# A minibinder against a plant leucine-rich repeat protein

The target is a leucine-rich repeat-containing N-terminal plant-type domain-containing protein from fabids.

Target sequence: MQALLAFKQGLVDDENSLLSWGREAQNKDCCQWAGVYCNNQTGHVIKLDLGDQSLQGKISPKLIHLQHLEYLNLSFNNFSWSKIPDFIGSLSNLIYLDLSYANFGGQIPNQLGNLTHLQYLDLSFNGYSVIAPENSCTKPQLAL

Starting binder: MRSRDGLELEILAEDENIVKIRAYLGDRSVDVWLEQNPEEPNYWLIEFPDFGINTVLIYAEDEDEAWEKMMEQVLRYFRRQ

A model of the two together, with the target as the first chain:
């Protein structure tokens, strides 16, 4: 619950796509929040599906606390040229990761190579840039 | 099935593990590569060579599923353009 609220607080949500997220509503159970899906047996958040929600801002580092996350879709949003955070590589249960068309910038973090369970990875159609010390490679280094 | 929702595909080149394709939707086109990992054959890459580092990793049980997922990625591209 706290990690998702910190994530919401890091965002500008002018279209109120995350209106159901909050402690004060009847939705104290985050498993009932829009785009949030939990394991039926454990109650852990396993899926966060927020594609194409007109969200703006940055990914909160508190998202690292969703240790059971298997599915993360933040595609077709606007992360304002922010960098994909290194901590995404610590979400070791990820099977599905879609950060496409989301206005990420900077460099793709090497820590994404730690995600050995991925069956879907889409980082395409963002605004990545190369800082001069990293320009010796001509191919992406995705370890499969 | 290599035709879907008005999408037409032209094979530009084919090698053991990679097929290079030009996809058409009406007057628009985009080049896309479908590459199978020879060491992990259920893992595939979908690449858009005209746009730099634009690679999608997928898992597919067989080649037909890999082609279906590639076509979905191409349709996503055309909807955004």
């Amino acid at each position: 619950m706290q990690a998702l609220l910190a994530f919401k607080q890091g965002l500008v949500d002018d279209e109120n796509s995350l209106l159901s997220w909050g402690r004060e509503a009847q939705n104290k159970d985050c498993c009932q929040w829009a785009g949030v899906y939990c394991n039926n047996q454990t109650g852990h958040v396993i899926k966060l599906d927020l594609g194409d929600q007109s969200l703006q801002g940055k990914i909160s580092p508190k998202l690292i606390h969703l240790q059971h996350l298997e599915y993360l879709n933040l595609s077709f949003n606007n992360f304002s040229w922010s960098k994909i955070p290194d901590f995404i590589g610590s979400l070791s249960n990820l099977i599905y990761l879609d950060l496409s068309y989301a206005n990420f910038g900077g460099q793709i973090p090497n820590q994404l190579g730690n995600l050995t369970h991925l069956q879907y990875l889409d980082l395409s159609f963002n605004g990545y840039s190369v800082i001069a010390p990293e320009n010796s490679c001509t191919k992406p280094q995705l370890a499969l | 099935m290599r035709s879907r929702d008005g999408l037409e595909l032209e094979i530009l080149a084919e090698d053991e593990n990679i097929v290079k394709i030009r996809a058409y939707l009406g007057d628009r086109s985009v080049d896309v590569w479908l590459e199978q990992n020879p060491e992990e054959p259920n893992y595939w890459l979908i690449e858009f060579p005209d746009f730099g580092i634009n690679t999608v990793l997928i898992y597919a049980e067989d080649e037909d599923e890999a082609w279906e997922k590639m076509m979905e990625q191409v349709l996503r591209y055309f909807r955004r353009q």

All structures and binding outcomes here are computed predictions, with nothing measured in an assay.

## Strand 5 and its neighbours

Consider T55F, on the binder's fifth strand, where Thr55 rests against the target's Leu142. It is predicted to improve binding and becomes the running best. The ring keeps that contact and reaches the target's Ile108 and Leu123, probably covering a hydrophobic patch too broad for threonine.

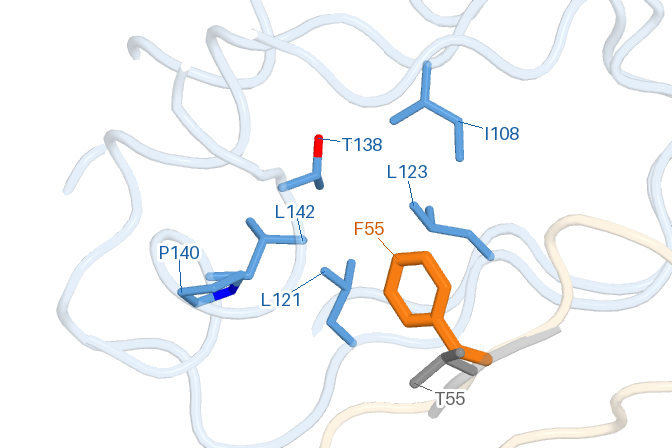
T55F near Ile108, Leu123 and Leu142, with the old side chain gray, the new one orange and target residues blue. Only one of the repeated predictions is pictured each time, with dashes for its possible hydrogen bonds; the text counts only contacts that most of the models share.

Next is L57M. Binder Leu57 pairs its backbone with the target's Leu121 and touches that residue and Ala143. Judged against the running best, the replacement leaves predicted binding about the same, so leucine stays. Methionine spreads over target residues 118 to 121 and Leu144, but the preserved backbone pairing may matter more.

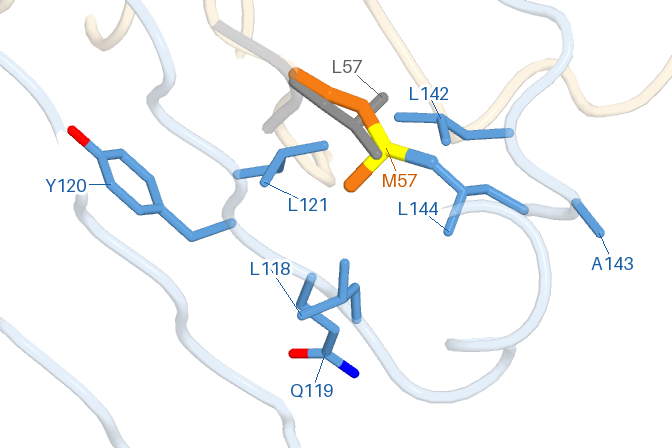
L57M beside the target's Leu118, Tyr120, Leu121 and Leu144.

On strand 4, binder Phe48 leans on the target's Phe125. The F48L variant is predicted to bind less strongly and is dropped. No reliable complex emerges, though losing an aromatic partner for Phe125 is a plausible cause.

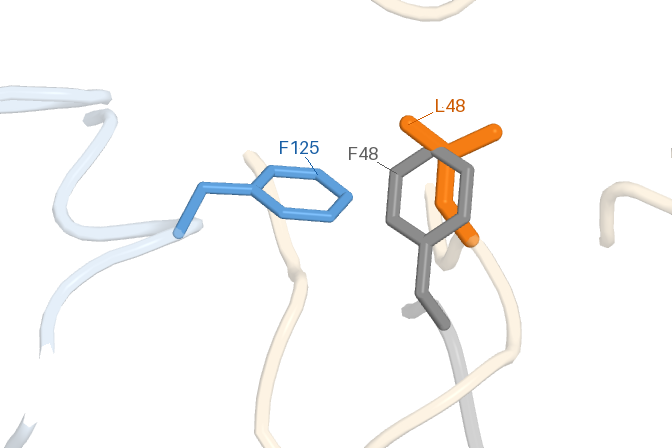
F48L next to the target's Phe125.

Consider I53T+N54S. Binder Ile53, in a loop, only grazes the target's Ile108 and Tyr128, while Asn54 lies against Ser124 and Phe125 and hydrogen-bonds to the latter's backbone. Predicted binding improves greatly, and both replacements are kept. Thr53 settles on Tyr128, Ser54 retains the hydrogen bond, and binder Phe55 gains a backbone bond to Ser124. Smaller side chains may let the backbones approach, but neither replacement can be credited alone.

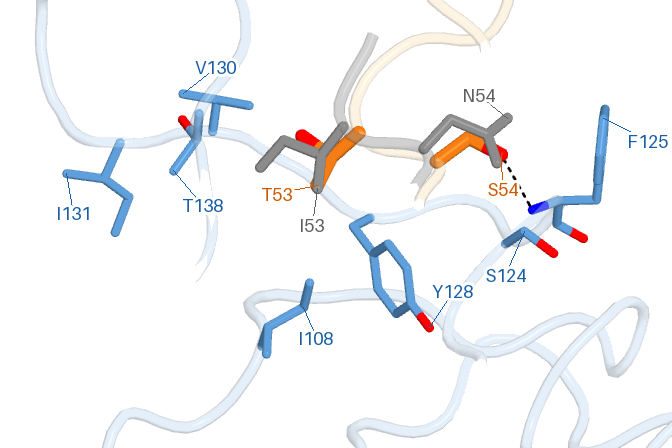
I53T+N54S among the target's Ile108, Ser124, Phe125 and Tyr128.

## The helix and the loop before strand 5

R76K alters the binder's helix, where Arg76 forms salt bridges with the target's Asp98 and Asp122, hydrogen-bonds to Ser100 and Tyr120, and touches Phe76. Against the running best, predicted binding diminishes, and arginine stays. Lysine keeps the salt bridges and adds Tyr101 but loses the Tyr120 bond. Binder Thr53 and Phe55 also let go of the target's Tyr128 and Leu123, respectively, suggesting that arginine's broad guanidinium group helps seat the whole binder.

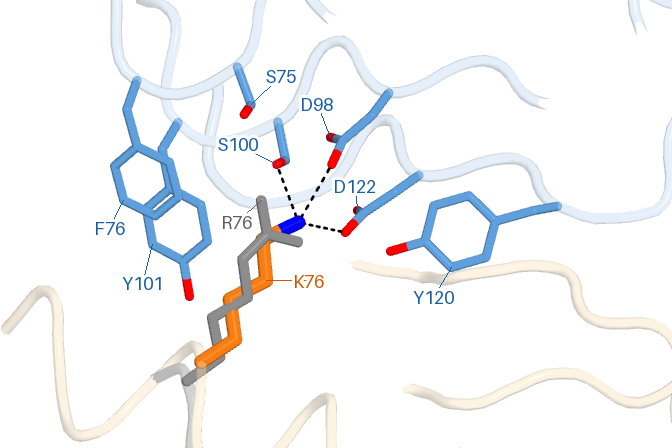
R76K facing the target's Asp98, Ser100, Tyr120 and Asp122.

Binder Thr53 sits on the target's Tyr128, and the helical Arg80 on its Phe76 and Tyr101. The T53P+R80H variant is expected to bind more strongly and becomes the running best. Pro53 keeps Tyr128, His80 keeps only Phe76, and binder Arg76 loses its Tyr120 bond, which thus seems dispensable. The contacts do not explain the gain, though proline may stiffen the loop.

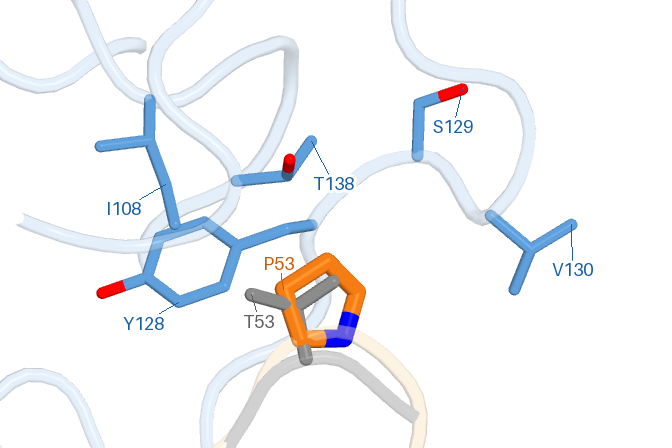
T53P near the target's Tyr128 and Val130.

## Across the sheet, loops and helix

Consider S54L+V56Y, where binder Ser54 bonds to the backbone of the target's Phe125 and Val56 lies against Tyr120 and Asp122. Predicted binding worsens sharply, and the pair is discarded. The complex cannot be modelled with confidence. Leucine cannot make a side-chain hydrogen bond, and either larger residue could crowd the paired strands.

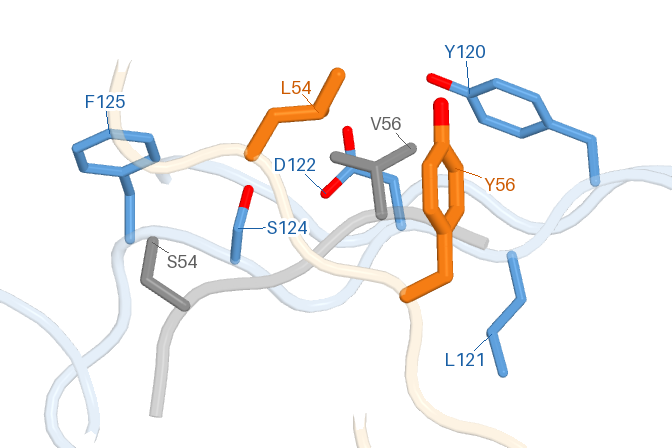
S54L+V56Y alongside the target's Tyr120, Asp122, Ser124 and Phe125.

E47Q+R76Y replaces binder Glu47, which just brushes the target's Lys139, and Arg76, still bridging Asp98 and Asp122. Judged against the running best, predicted binding is greatly diminished, so neither is kept. There is no dependable structure to inspect. Removing the positive charge beside those aspartates is the likelier cause, but Gln47 is not tested separately.

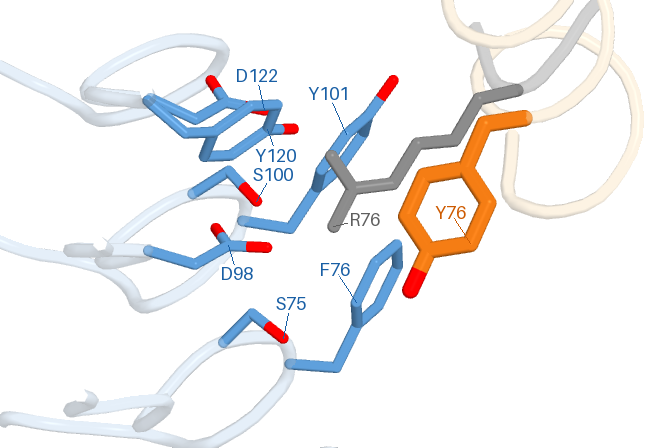
R76Y near the target's Asp98, Ser100 and Asp122.

In the binder's loops, Glu39 has no lasting target contact, while Phe51 touches the target's Phe125. The E39M+F51I variant is predicted to bind far less strongly and is set aside. Its placement is uncertain. I suspect the loss of a ring beside Phe125, although Met39 could disturb its own loop.

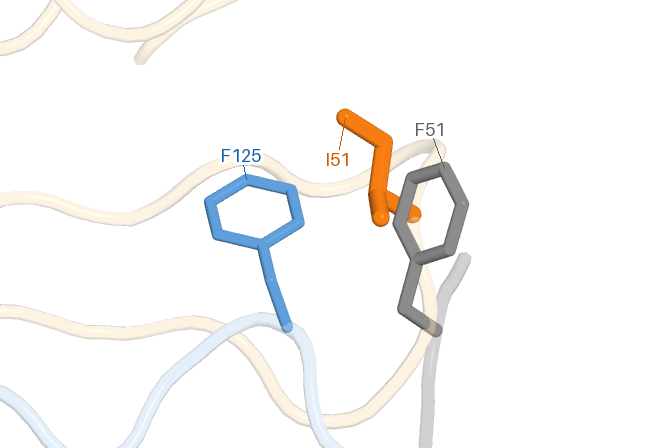
F51I beside the target's Phe125.

Consider S54H+Y59S. Binder Ser54 supplies the bond to the target's Phe125 backbone, and Tyr59 meets its Gln119 through both backbone and side chain. The prediction is much weaker binding, and the running best stands. With no trustworthy complex, I can only suggest that histidine is too bulky or that serine leaves Gln119 uncovered.

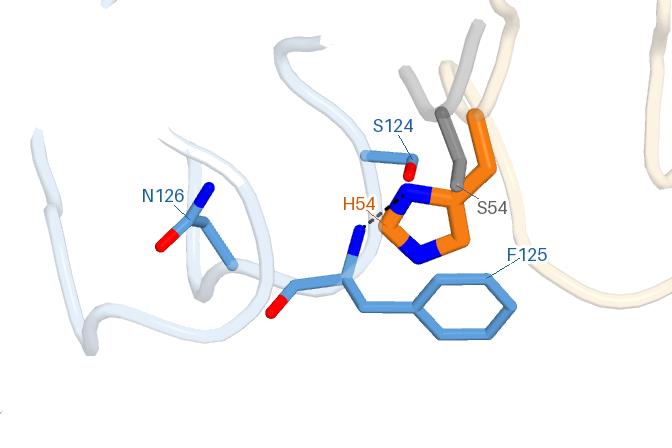
S54H near the target's Ser124, Phe125 and Asn126.

Y59E+H80L changes binder Tyr59, on the target's Gln119, and His80, on its Phe76. Relative to the running best, predicted binding falls steeply, and the pair is rejected. Again the binder finds no convincing position. Both replacements remove a ring from the interface, and either could be responsible.

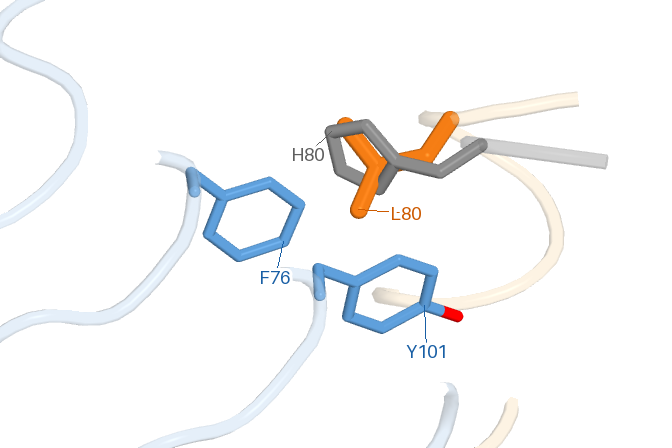
H80L by the target's Phe76 and Tyr101.

## Around the target's Phe125 and Tyr128

Binder Val30, on strand 3, makes no steady target contact, while Phe48 touches the target's Phe125 and Ile58 its Tyr120. The V30I+F48Y+I58V variant is predicted to bind more strongly, and all three are carried forward. Ile30 now reaches Phe125, Tyr48 covers both Phe125 and Ser124, and Val58 still meets Tyr120. Fuller enclosure of Phe125 is a reasonable explanation, though the individual contributions are unknown.

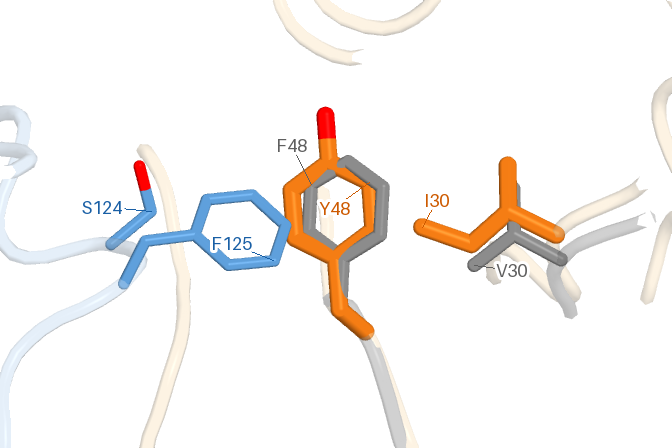
V30I+F48Y around the target's Ser124 and Phe125.

Consider P53L, where binder Pro53 now rests on the target's Tyr128 and Val130. Predicted binding is essentially unchanged, so proline remains. Leucine keeps Val130 and exchanges Tyr128 for Ile108, apparently an even trade that also argues against a strict need for proline's rigidity.

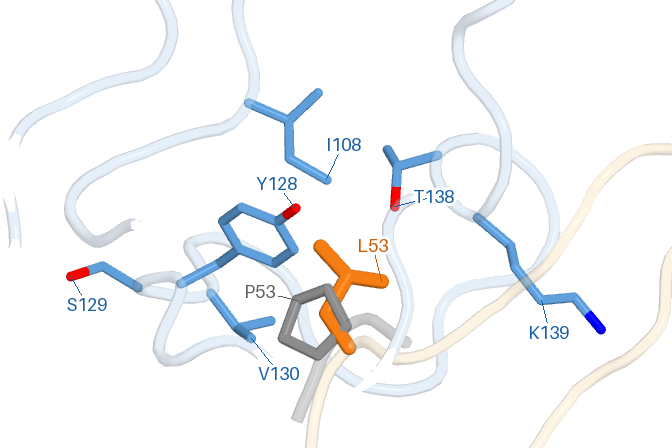
P53L among the target's Ile108, Tyr128 and Val130.

Y48R+S54A replaces binder Tyr48, on the target's Ser124 and Phe125, and Ser54, bonded to the Phe125 backbone. Compared with the running best, predicted binding is far weaker, and both are dropped. Arg48 hydrogen-bonds to Ser124 and both new residues touch Phe125, but the serine's bond is gone. Binder Pro53 also loses Tyr128, and Phe55 loses Ile108 and its backbone bond to Leu123. Removing the ring, the hydroxyl or both seems to loosen this region.

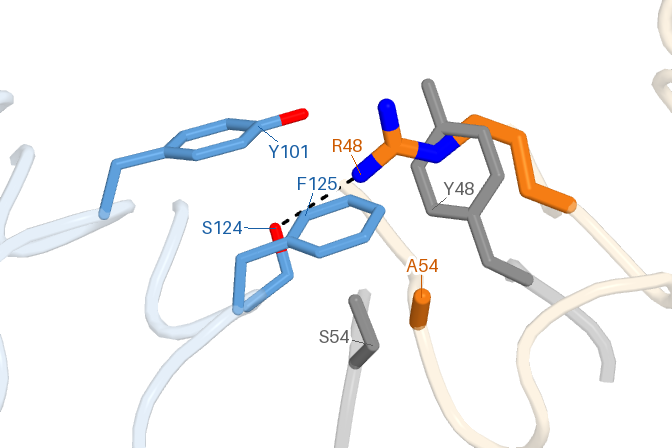
Y48R+S54A near the target's Tyr101, Ser124 and Phe125.

## Position 55 and the paired strand

Binder Phe55 contacts the target's Ile108, Leu123 and Leu142, and pairs its backbone with Leu123 and Ser124. The F55T variant, a return to the starting residue, is expected to bind far less strongly and is not kept. Of those interactions, only the Leu123 backbone bond survives. This isolated replacement supports the idea that the ring anchors the strand.

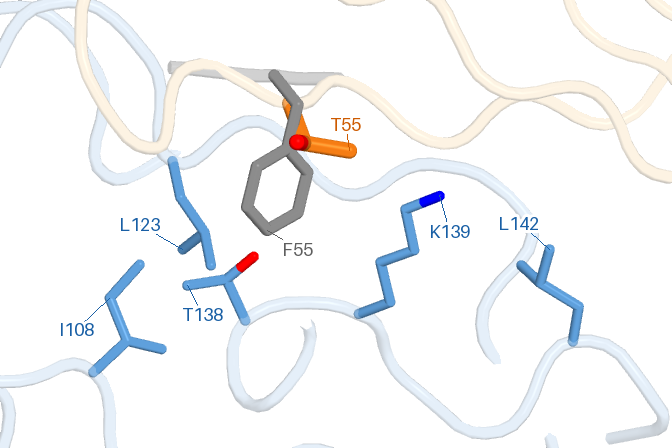
F55T facing the target's Ile108, Leu123 and Leu142.

Consider F55I+V56A, which changes that same binder phenylalanine together with Val56, on the target's Tyr120 and Asp122. Predicted binding worsens greatly, leaving the running best in place. Ile55 preserves the backbone pairing and touches Leu123 but misses Ile108 and Leu142, while Ala56 loses Tyr120. Pairing appears insufficient without side chains to fill the space beside it.

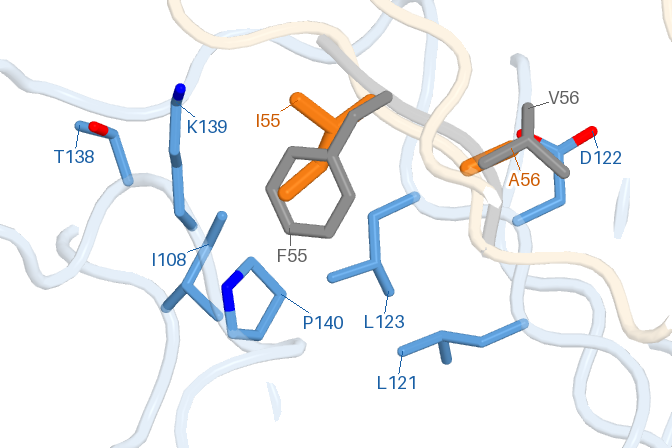
F55I+V56A near the target's Ile108, Asp122 and Leu123.

Binder Phe55, on the hydrophobic patch, and Tyr59, on the target's Gln119, are replaced in F55Y+Y59Q. Judged against the running best, predicted binding diminishes, and the pair is not adopted. Tyr55 keeps its backbone bonds and trades the target's Leu142 for Pro140, while Gln59 maintains the Gln119 contacts. The added hydroxyl may suit the nonpolar patch poorly, but losing the ring at 59 could also contribute.

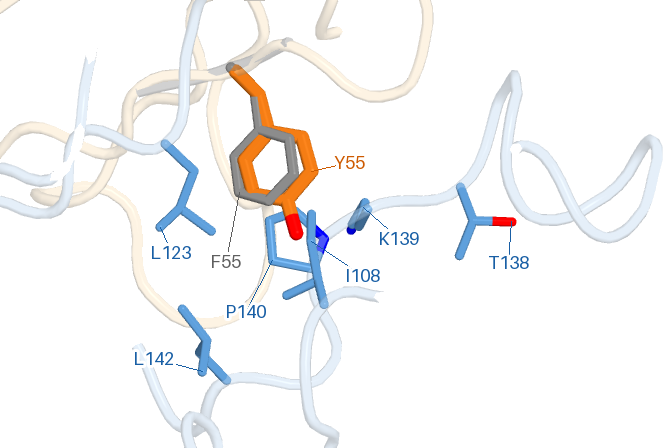
F55Y among the target's Ile108, Leu123, Pro140 and Leu142.

## What the target wants

The overall best design carries V30I+F48Y+I53P+N54S+T55F+I58V+R80H. It has a confidently modelled interface and is predicted to bind far better than the start.

Final binder: MRSRDGLELEILAEDENIVKIRAYLGDRSIDVWLEQNPEEPNYWLIEYPDFGPSFVLVYAEDEDEAWEKMMEQVLRYFRHQ

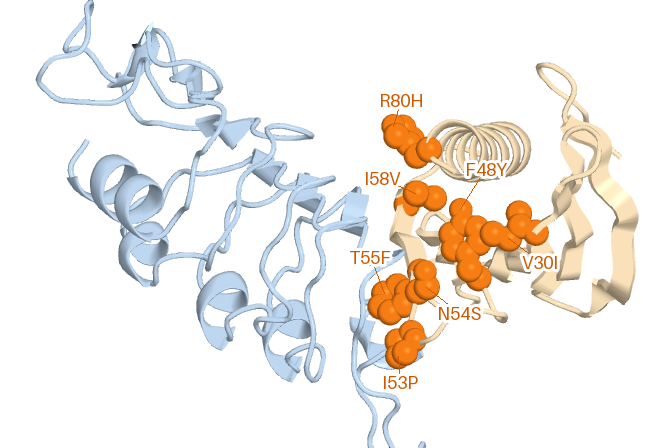
The final complex, with the target pale blue, the binder pale orange and side chains that differ from the start as orange spheres.

The predictions favor a binder strand paired with the target's backbone from Gln119 to Ser124, with phenylalanine at binder position 55 covering Ile108, Leu123 and Leu142. Around the target's Phe125, they favor aromatic binder residues at 48 and 51, accompanied by Ile30 and Tyr77, and a small hydrogen-bond donor such as serine at 54. On the helix, arginine at 76 is preferred for the target's Asp98 and Asp122, even over lysine.

There is latitude at binder position 53, which accepts proline or leucine, and at 57, which accepts leucine or methionine. Val56 and Tyr59 seem worth retaining, although they are only ever changed alongside other residues. The predictions argue against shrinking position 55 or removing the ring at 48 and, less certainly because the replacements come in pairs, against bulk at 54, losing the ring at 51 or neutralizing 76.